# A helical minibinder against the chitobiose-specific EIIA component

The starting design is a 68-residue, three-helix minibinder that lays its first and third helices against a helical face of the PTS system N,N'-diacetylchitobiose-specific EIIA component. All structures and outcomes here come from computed models of the complex, not from measurement.

Target sequence: MAGLAQELERIMEQETVVMDIICNAGEARSLCFEALALARKSEFDNAQASLKQAKECLNRAHLTQTQLIEADQGEGKVPMTLVMVHAQDHLMTTILAHELATEMVELHQKLAEK

Starting design: MTKKELLQFMADYFERQEKRYKKGLLPNPFFTKEDLKELRYLYDEAKKNPDSEELRRAFMMGVIKMAQ

This is the structural model for those sequences.
Amino acid sequence: MAGLAQELERIMEQETVVMDIICNAGEARSLCFEALALARKSEFDNAQASLKQAKECLNRAHLTQTQLIEADQGEGKVPMTLVMVHAQDHLMTTILAHELATEMVELHQKLAEK
Amino acid sequence: MTKKELLQFMADYFERQEKRYKKGLLPNPFFTKEDLKELRYLYDEAKKNPDSEELRRAFMMGVIKMAQ
């Protein structure tokens, strides 16, 4: 019974990690695209605010990923499920999306100033 | 994070993303209007039955699909 309760607690912790990463990365991705939409309308202060909010979400997801890596210790102590791989894909692709969106907002600003 | 806290966390995320989807602001070509209706149904059922692990997990899987 104690071993079953510990296993159920571990399963809930994995779901929490997966959803924390997926939802924070998803929110950040949405904010990146919102920033691009704002930049297309020359609302550059609002676009920068949206990028900043996206970065805050990414920082939260990245902290969770770092904690997961520390728990794994490079020894495979953390089970790798397909949904966990999916969460990592979202985090990494969104980090890149944020970098590109930042460059694109800057480009829009320079074009508007010409 | 407790089971109820996780449910609320996912629910808050879903509500924000639902609003964005209805405005055409989510670039996910594989998440359809029918998927949104199904996820809304799962959200409503999970909120009505917060102690149901089956409903919570069904809603969670739908949120994962939305994030694709």

The binder's Leu6, Met10, Met60, Val63 and Ile64 surround target Met19, while its Phe9 and Tyr13 cover target Cys23. Salt bridges flank this nonpolar center: binder Arg56 and Arg57 pair with target Glu15, binder Arg16 with target Glu27, and binder Arg20 with target Glu27 and Glu34. In a loop, binder Pro27 rests on target Phe33. This design is the first lead.

## Trial 1: Y13F, R20H, I64G

Y13F, R20H and I64G bring a large predicted loss. The variant cannot be placed reliably, so any explanation rests on the old contacts. Histidine, short and mostly neutral, is unlikely to keep arginine's salt bridges to target Glu27 and Glu34, and glycine has no side chain to cover target Met19 and Ile22.

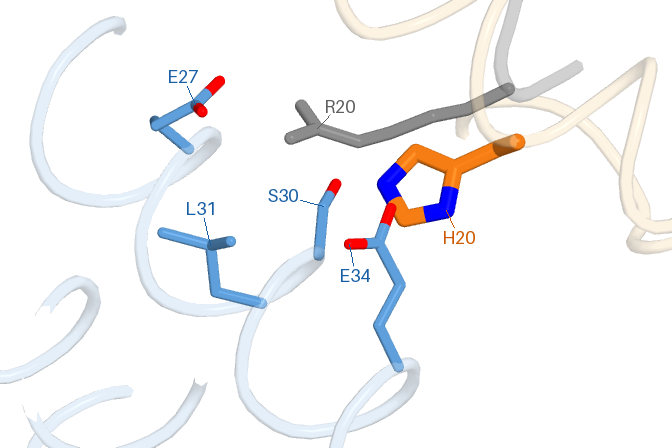
R20H laid onto the earlier pose, with the old side chain gray, the new one orange, and target Glu27, Ser30, Leu31 and Glu34 blue. Dashes in these pictures mark polar contacts in a single prediction; the text goes by what most predictions agree on, which may be fewer bonds.

## Trial 2: K3H, P27G, V63Y

With K3H, P27G and V63Y, the design scores below the current lead. Histidine still meets target Met12, and tyrosine adds target Cys23 to valine's contact with target Met19. Glycine gives up the loop's hold on target Phe33 and may loosen the backbone, a plausible source of the loss.

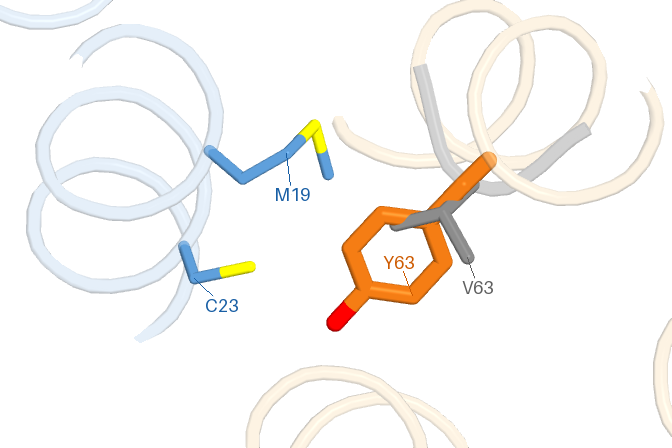
V63Y beside target Met19 and Cys23.

## Trial 3: K3M, Y13M, M60I

K3M, Y13M and M60I are strongly disfavored by the calculation. No dependable pose emerges. The edits remove the aromatic ring over target Cys23 and Gly26 and put a branched side chain where flexible methionine lay across target Glu15 and Met19. Either change could spoil the fit.

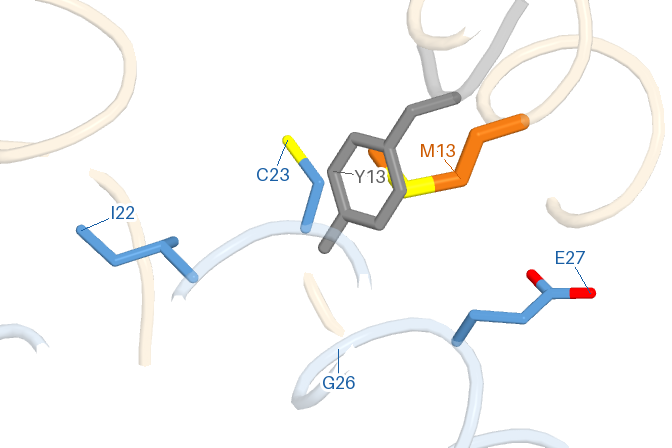
Y13M with target Ile22, Cys23, Gly26 and Glu27.

## Trial 4: M1E, L26F, I64T

After M1E, L26F and I64T, predicted binding is weaker. The binder's first residue lets go of target Thr16, and the smaller, more polar threonine keeps target Ile22 but loses target Met19. Phenylalanine only grazes target Ser30, as leucine did, so the lost packing seems the likelier cost.

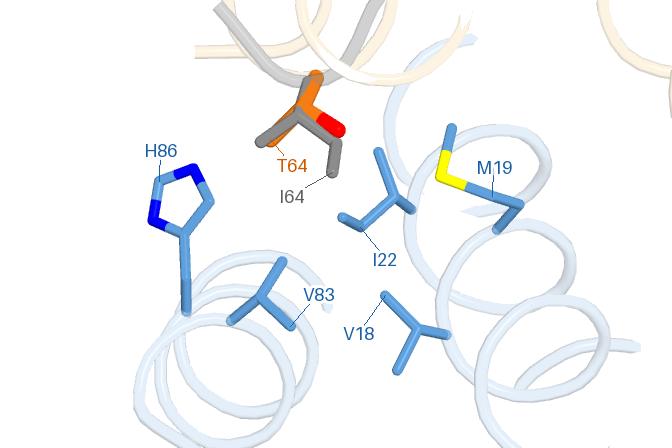
I64T near target Met19, Ile22 and His86.

## Trial 5: L6M, Y13F, P27L

L6M, Y13F and P27L leave predicted binding about the same, and are not kept. Methionine trades target Met19 for Met12, while leucine takes over proline's contact with target Phe33. Phenylalanine still covers target Cys23 and Gly26 and also reaches Glu27, suggesting that the tyrosine hydroxyl is dispensable.

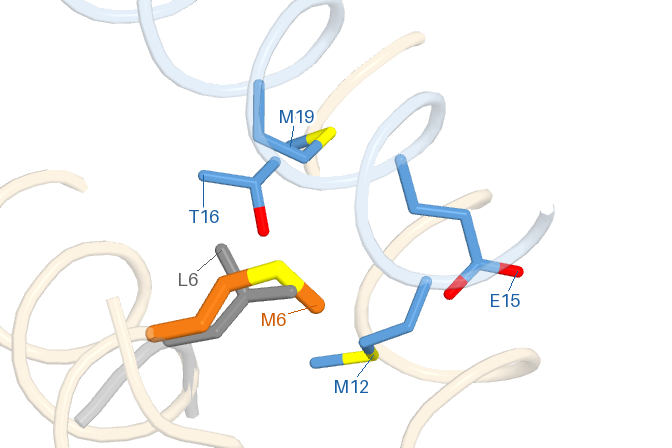
L6M among target Met12, Glu15, Thr16 and Met19.

## Trial 6: K3V, R57N, A67F

K3V, R57N and A67F are predicted to destabilize the complex severely. Valine still touches target Met12, but target Glu15 loses its salt bridges to both binder position 57 and the unedited Arg56. Binder position 67 also loses its backbone hydrogen bond to target His90. Leaving a carboxylate unpaired at the interface is probably expensive.

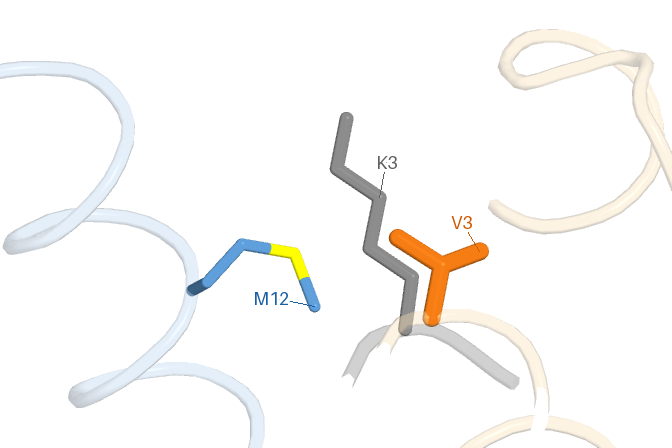
K3V next to target Met12.

## Trial 7: L6I, L26M, R56F

The combination of L6I, L26M and R56F scores far below the current lead. Its placement is too uncertain to show new contacts. Phenylalanine cannot replace arginine's salt bridge to target Glu15, and isoleucine, branching closer to the backbone, may fit poorly where leucine met target Glu15, Thr16 and Met19.

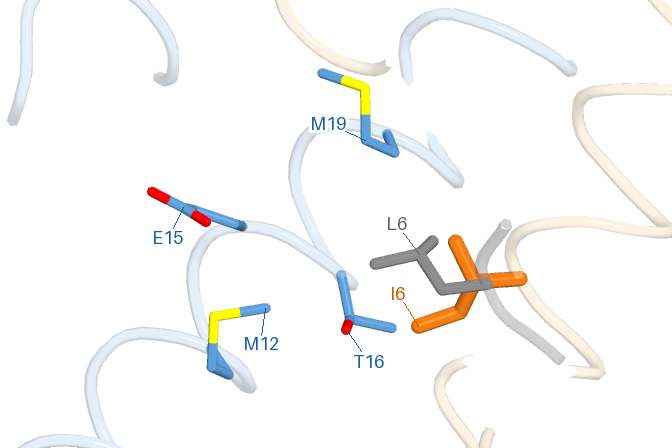
L6I with target Met12, Glu15, Thr16 and Met19.

## Trial 8: R20S, M60T, I64A

R20S, M60T and I64A make predicted binding much weaker. The model finds no trustworthy arrangement. All three side chains shrink, which presumably removes salt bridges to target Glu27 and Glu34 while thinning the nonpolar cover over target Met19 and Ile22.

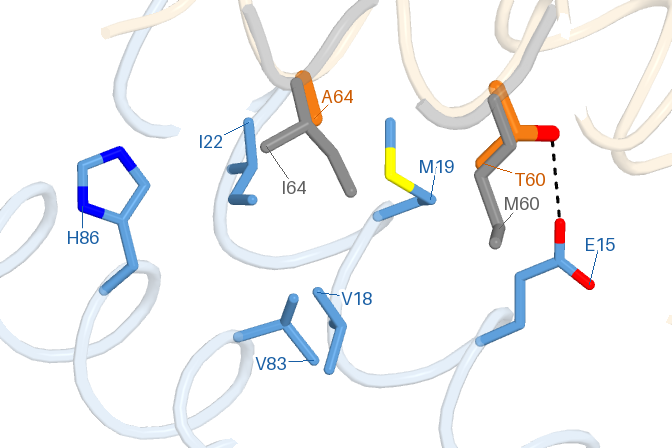
I64A and M60T near target Glu15, Met19 and Ile22.

## Trial 9: L26F, F30Y, Y43K

L26F, F30Y and Y43K yield a predicted gain, and this variant becomes the current lead. Binder Phe26 only brushes target Ser30, and the other two positions make no lasting target contact before or after. Elsewhere, binder Leu6 gains packing against target Met12, and binder Gln17 a hydrogen bond to target Glu27. The benefit may be indirect, through the shape of the binder, and cannot be assigned to one edit.

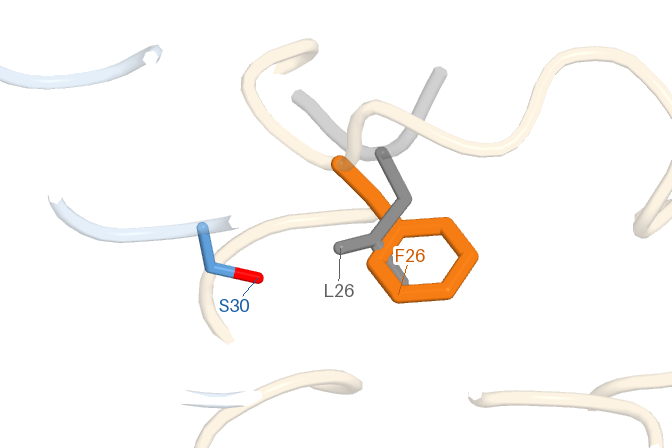
L26F beside target Ser30.

## Trial 10: L6F, F9R, Q17K

For L6F, F9R and Q17K, the predicted loss is large. Arginine forms a salt bridge with target Asp20 but abandons the packing on target Cys23. Lysine keeps the hydrogen bond to target Ser30 without the one to Glu27, and binder position 6 shifts from target Glu15 to Thr16. The new charge pair apparently cannot repay these changes.

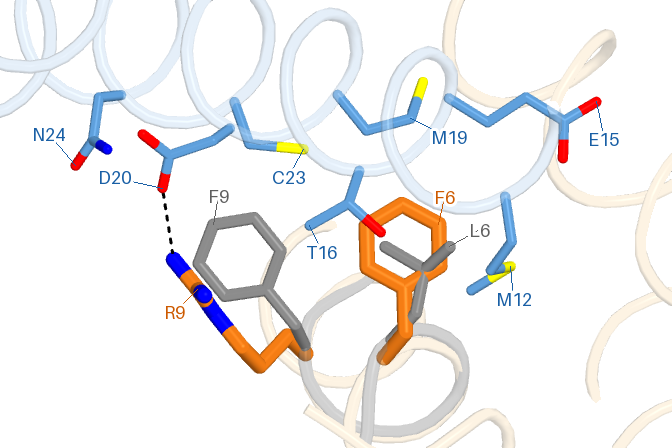
L6F and F9R along target Met12, Thr16, Met19, Asp20 and Cys23.

## Trial 11: F9L, R20Q, P27K

Together, F9L, R20Q and P27K are heavily disfavored by the calculation. Leucine retains target Asp20 and Cys23, while lysine keeps only Phe33 among proline's target partners. Neutral glutamine loses the salt bridges to target Glu27 and Glu34. Binder Lys23 steps in to pair with target Glu34, but seems an incomplete substitute for an arginine spanning both acids.

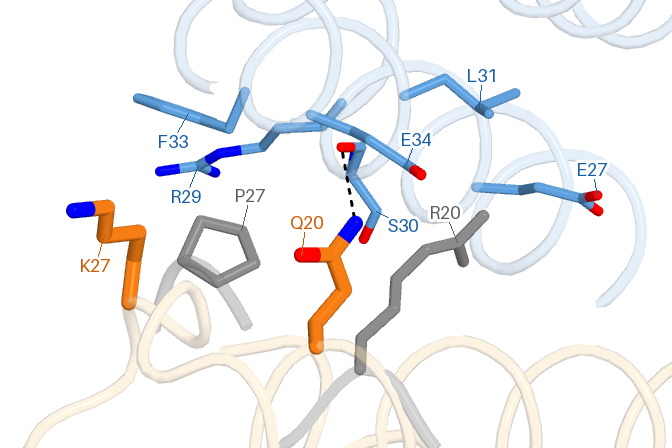
R20Q and P27K with target Glu27, Ser30, Phe33 and Glu34.

## Trial 12: P27F, A67H, Q68V

P27F, A67H and Q68V score about level with the current lead, which stays. Phenylalanine keeps target Phe33, and valine keeps target His86. Histidine reaches further than alanine, packing against target Ile22 and hydrogen bonding to target His90. Contacts lost elsewhere, with target Met12 and Glu27, may offset these additions.

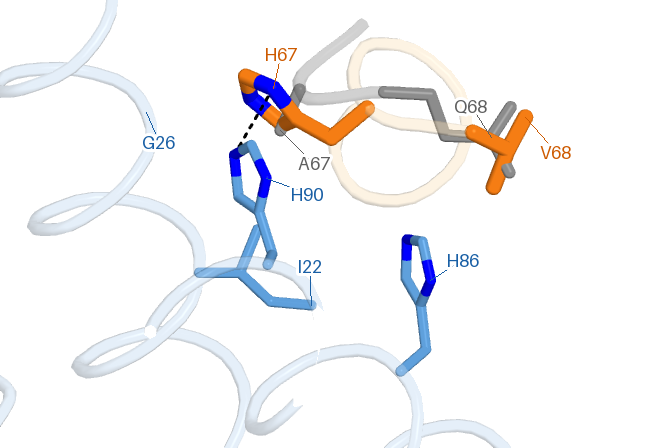
A67H and Q68V near target Ile22, His86 and His90.

## Trial 13: P27Y, S52N, M60K

P27Y, S52N and M60K produce no clear predicted change and are set aside. Tyrosine holds target Phe33, and binder position 52 stays off the interface. Lysine's long chain preserves methionine's packing on target Glu15 and Met19 and adds a salt bridge to that glutamate. Binder Arg57 loses its own, so one charge partner seems simply to replace another.

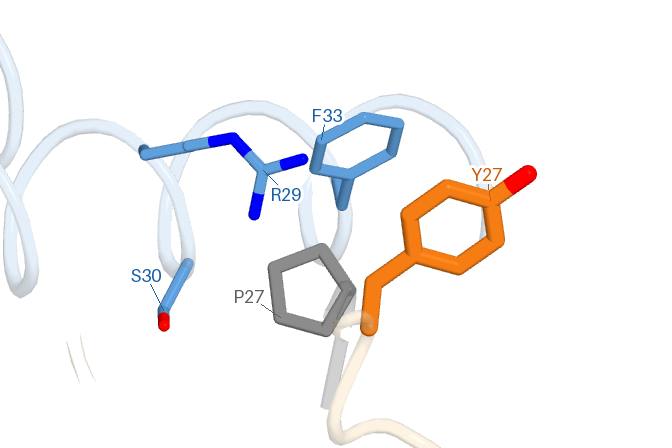
P27Y beside target Arg29, Ser30 and Phe33.

## Trial 14: M1W, L25F, Q68E

M1W, L25F and Q68E are predicted to destabilize the complex. Yet each adds contacts: tryptophan with target Asp20, phenylalanine with target Glu34, and glutamate with target Arg29, His86 and His90. Binder Gln17 loses its hydrogen bond to target Glu27, but that also happens in trial 12, so the contacts leave this result unexplained.

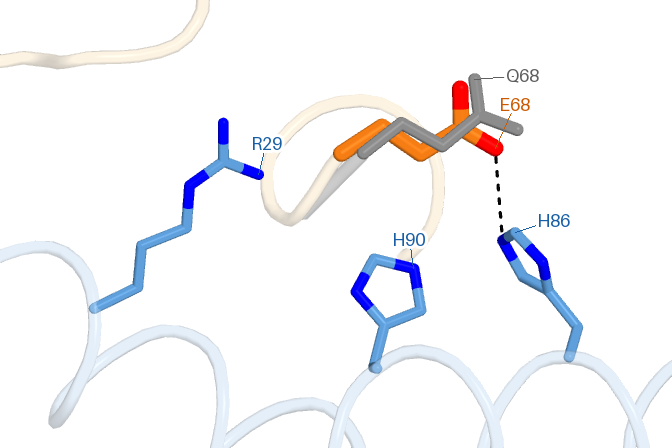
Q68E with target Arg29, His86 and His90.

## Trial 15: R16N, R20Y, M60Y

With R16N, R20Y and M60Y, predicted binding is far weaker. Asparagine hydrogen bonds to target Glu27, and both tyrosines pack roughly where their predecessors did. However, the arginine salt bridges to target Glu27 and Glu34 are gone, with only binder Lys23 newly pairing to the latter. This acidic patch appears to need positive charge as well as cover.

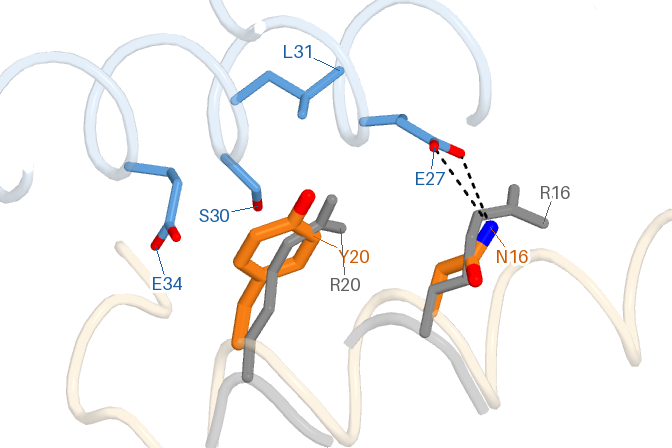
R20Y and R16N facing target Glu27, Ser30, Leu31 and Glu34.

## Trial 16: P27K, M60H, Q68R

P27K, M60H and Q68R give a steep predicted loss. Lysine leaves target Phe33, and arginine hardly reaches target His86. Histidine hydrogen bonds to target Glu15 but no longer covers target Met19, which binder Val63 also releases. Reduced nonpolar packing is a likely cause.

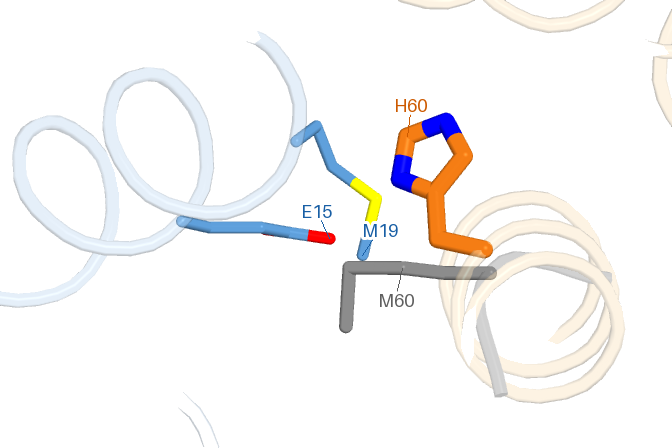
M60H near target Glu15 and Met19.

## Trial 17: P29K, L36F, E53D

P29K, L36F and E53D are favored by the calculation and join the current lead. They lie in the binder's loop, second helix and third helix respectively, and none makes a persistent target contact before or after. An effect on the binder's own fold is possible, but the contacts offer no explanation.

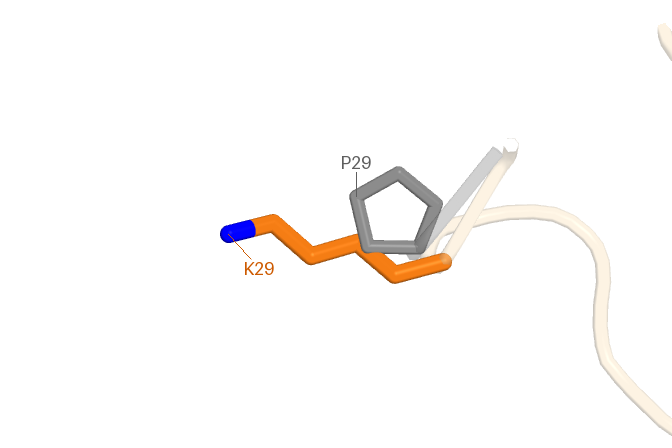
P29K, with no target residue close enough to be drawn.

## Trial 18: L6T, F9M, I64E

L6T, F9M and I64E leave the prediction essentially unchanged and are not adopted. Threonine exchanges leucine's packing for a hydrogen bond to target Thr16. Glutamate keeps target Ile22 and hydrogen bonds to target His86 and His90. Both positions release target Met19, but the new methionine reaches it while retaining target Asp20 and Cys23, which may compensate.

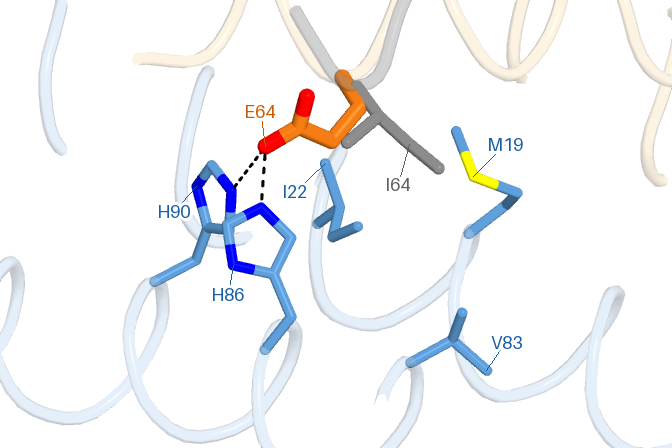
I64E among target Met19, Ile22, His86 and His90.

## The resulting design

The best design is that of trial 17, carrying L26F, F30Y and Y43K together with P29K, L36F and E53D. It scores far above the start and has a confidently modelled interface, although every original interface side chain is unchanged.

Final sequence: MTKKELLQFMADYFERQEKRYKKGLFPNKYFTKEDFKELRYLKDEAKKNPDSDELRRAFMMGVIKMAQ

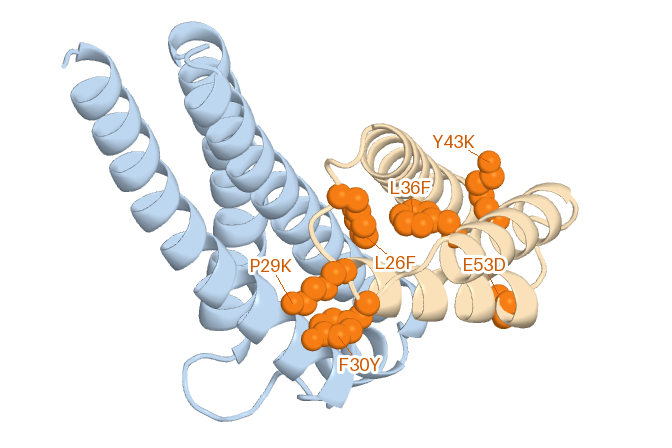
The whole final complex, with the target pale blue, the binder pale orange, and side chains that differ from the start as orange spheres.

## What this target wants from a binder

Because edits came in threes, preferences at single positions are inferences. The predictions favor nonpolar cover over target Met19, Ile22 and Cys23, supplied by binder positions 6, 9, 10, 13, 60, 63 and 64. Within the binder, position 13 suits an aromatic ring and position 60 a long, unbranched chain. Position 64 accepts isoleucine or, in one combination, a glutamate that reaches the target histidines. Proline, leucine or an aromatic residue at binder position 27 can cover target Phe33.

On either side, the predictions favor arginines: binder Arg56 and Arg57 for target Glu15, and binder Arg16 and Arg20 for the target's Glu27 and Glu34 patch, with binder Gln17 hydrogen bonding nearby. Every variant that replaces one of these arginines shows a large predicted loss.

The changes to avoid in the binder are removing those charges, shrinking position 64, putting branched or ring side chains at 60, and placing glycine or lysine at 27. Extra contacts alone do not ensure a predicted gain. Here the calculation favors keeping the central packing and flanking salt bridges while varying the scaffold around them.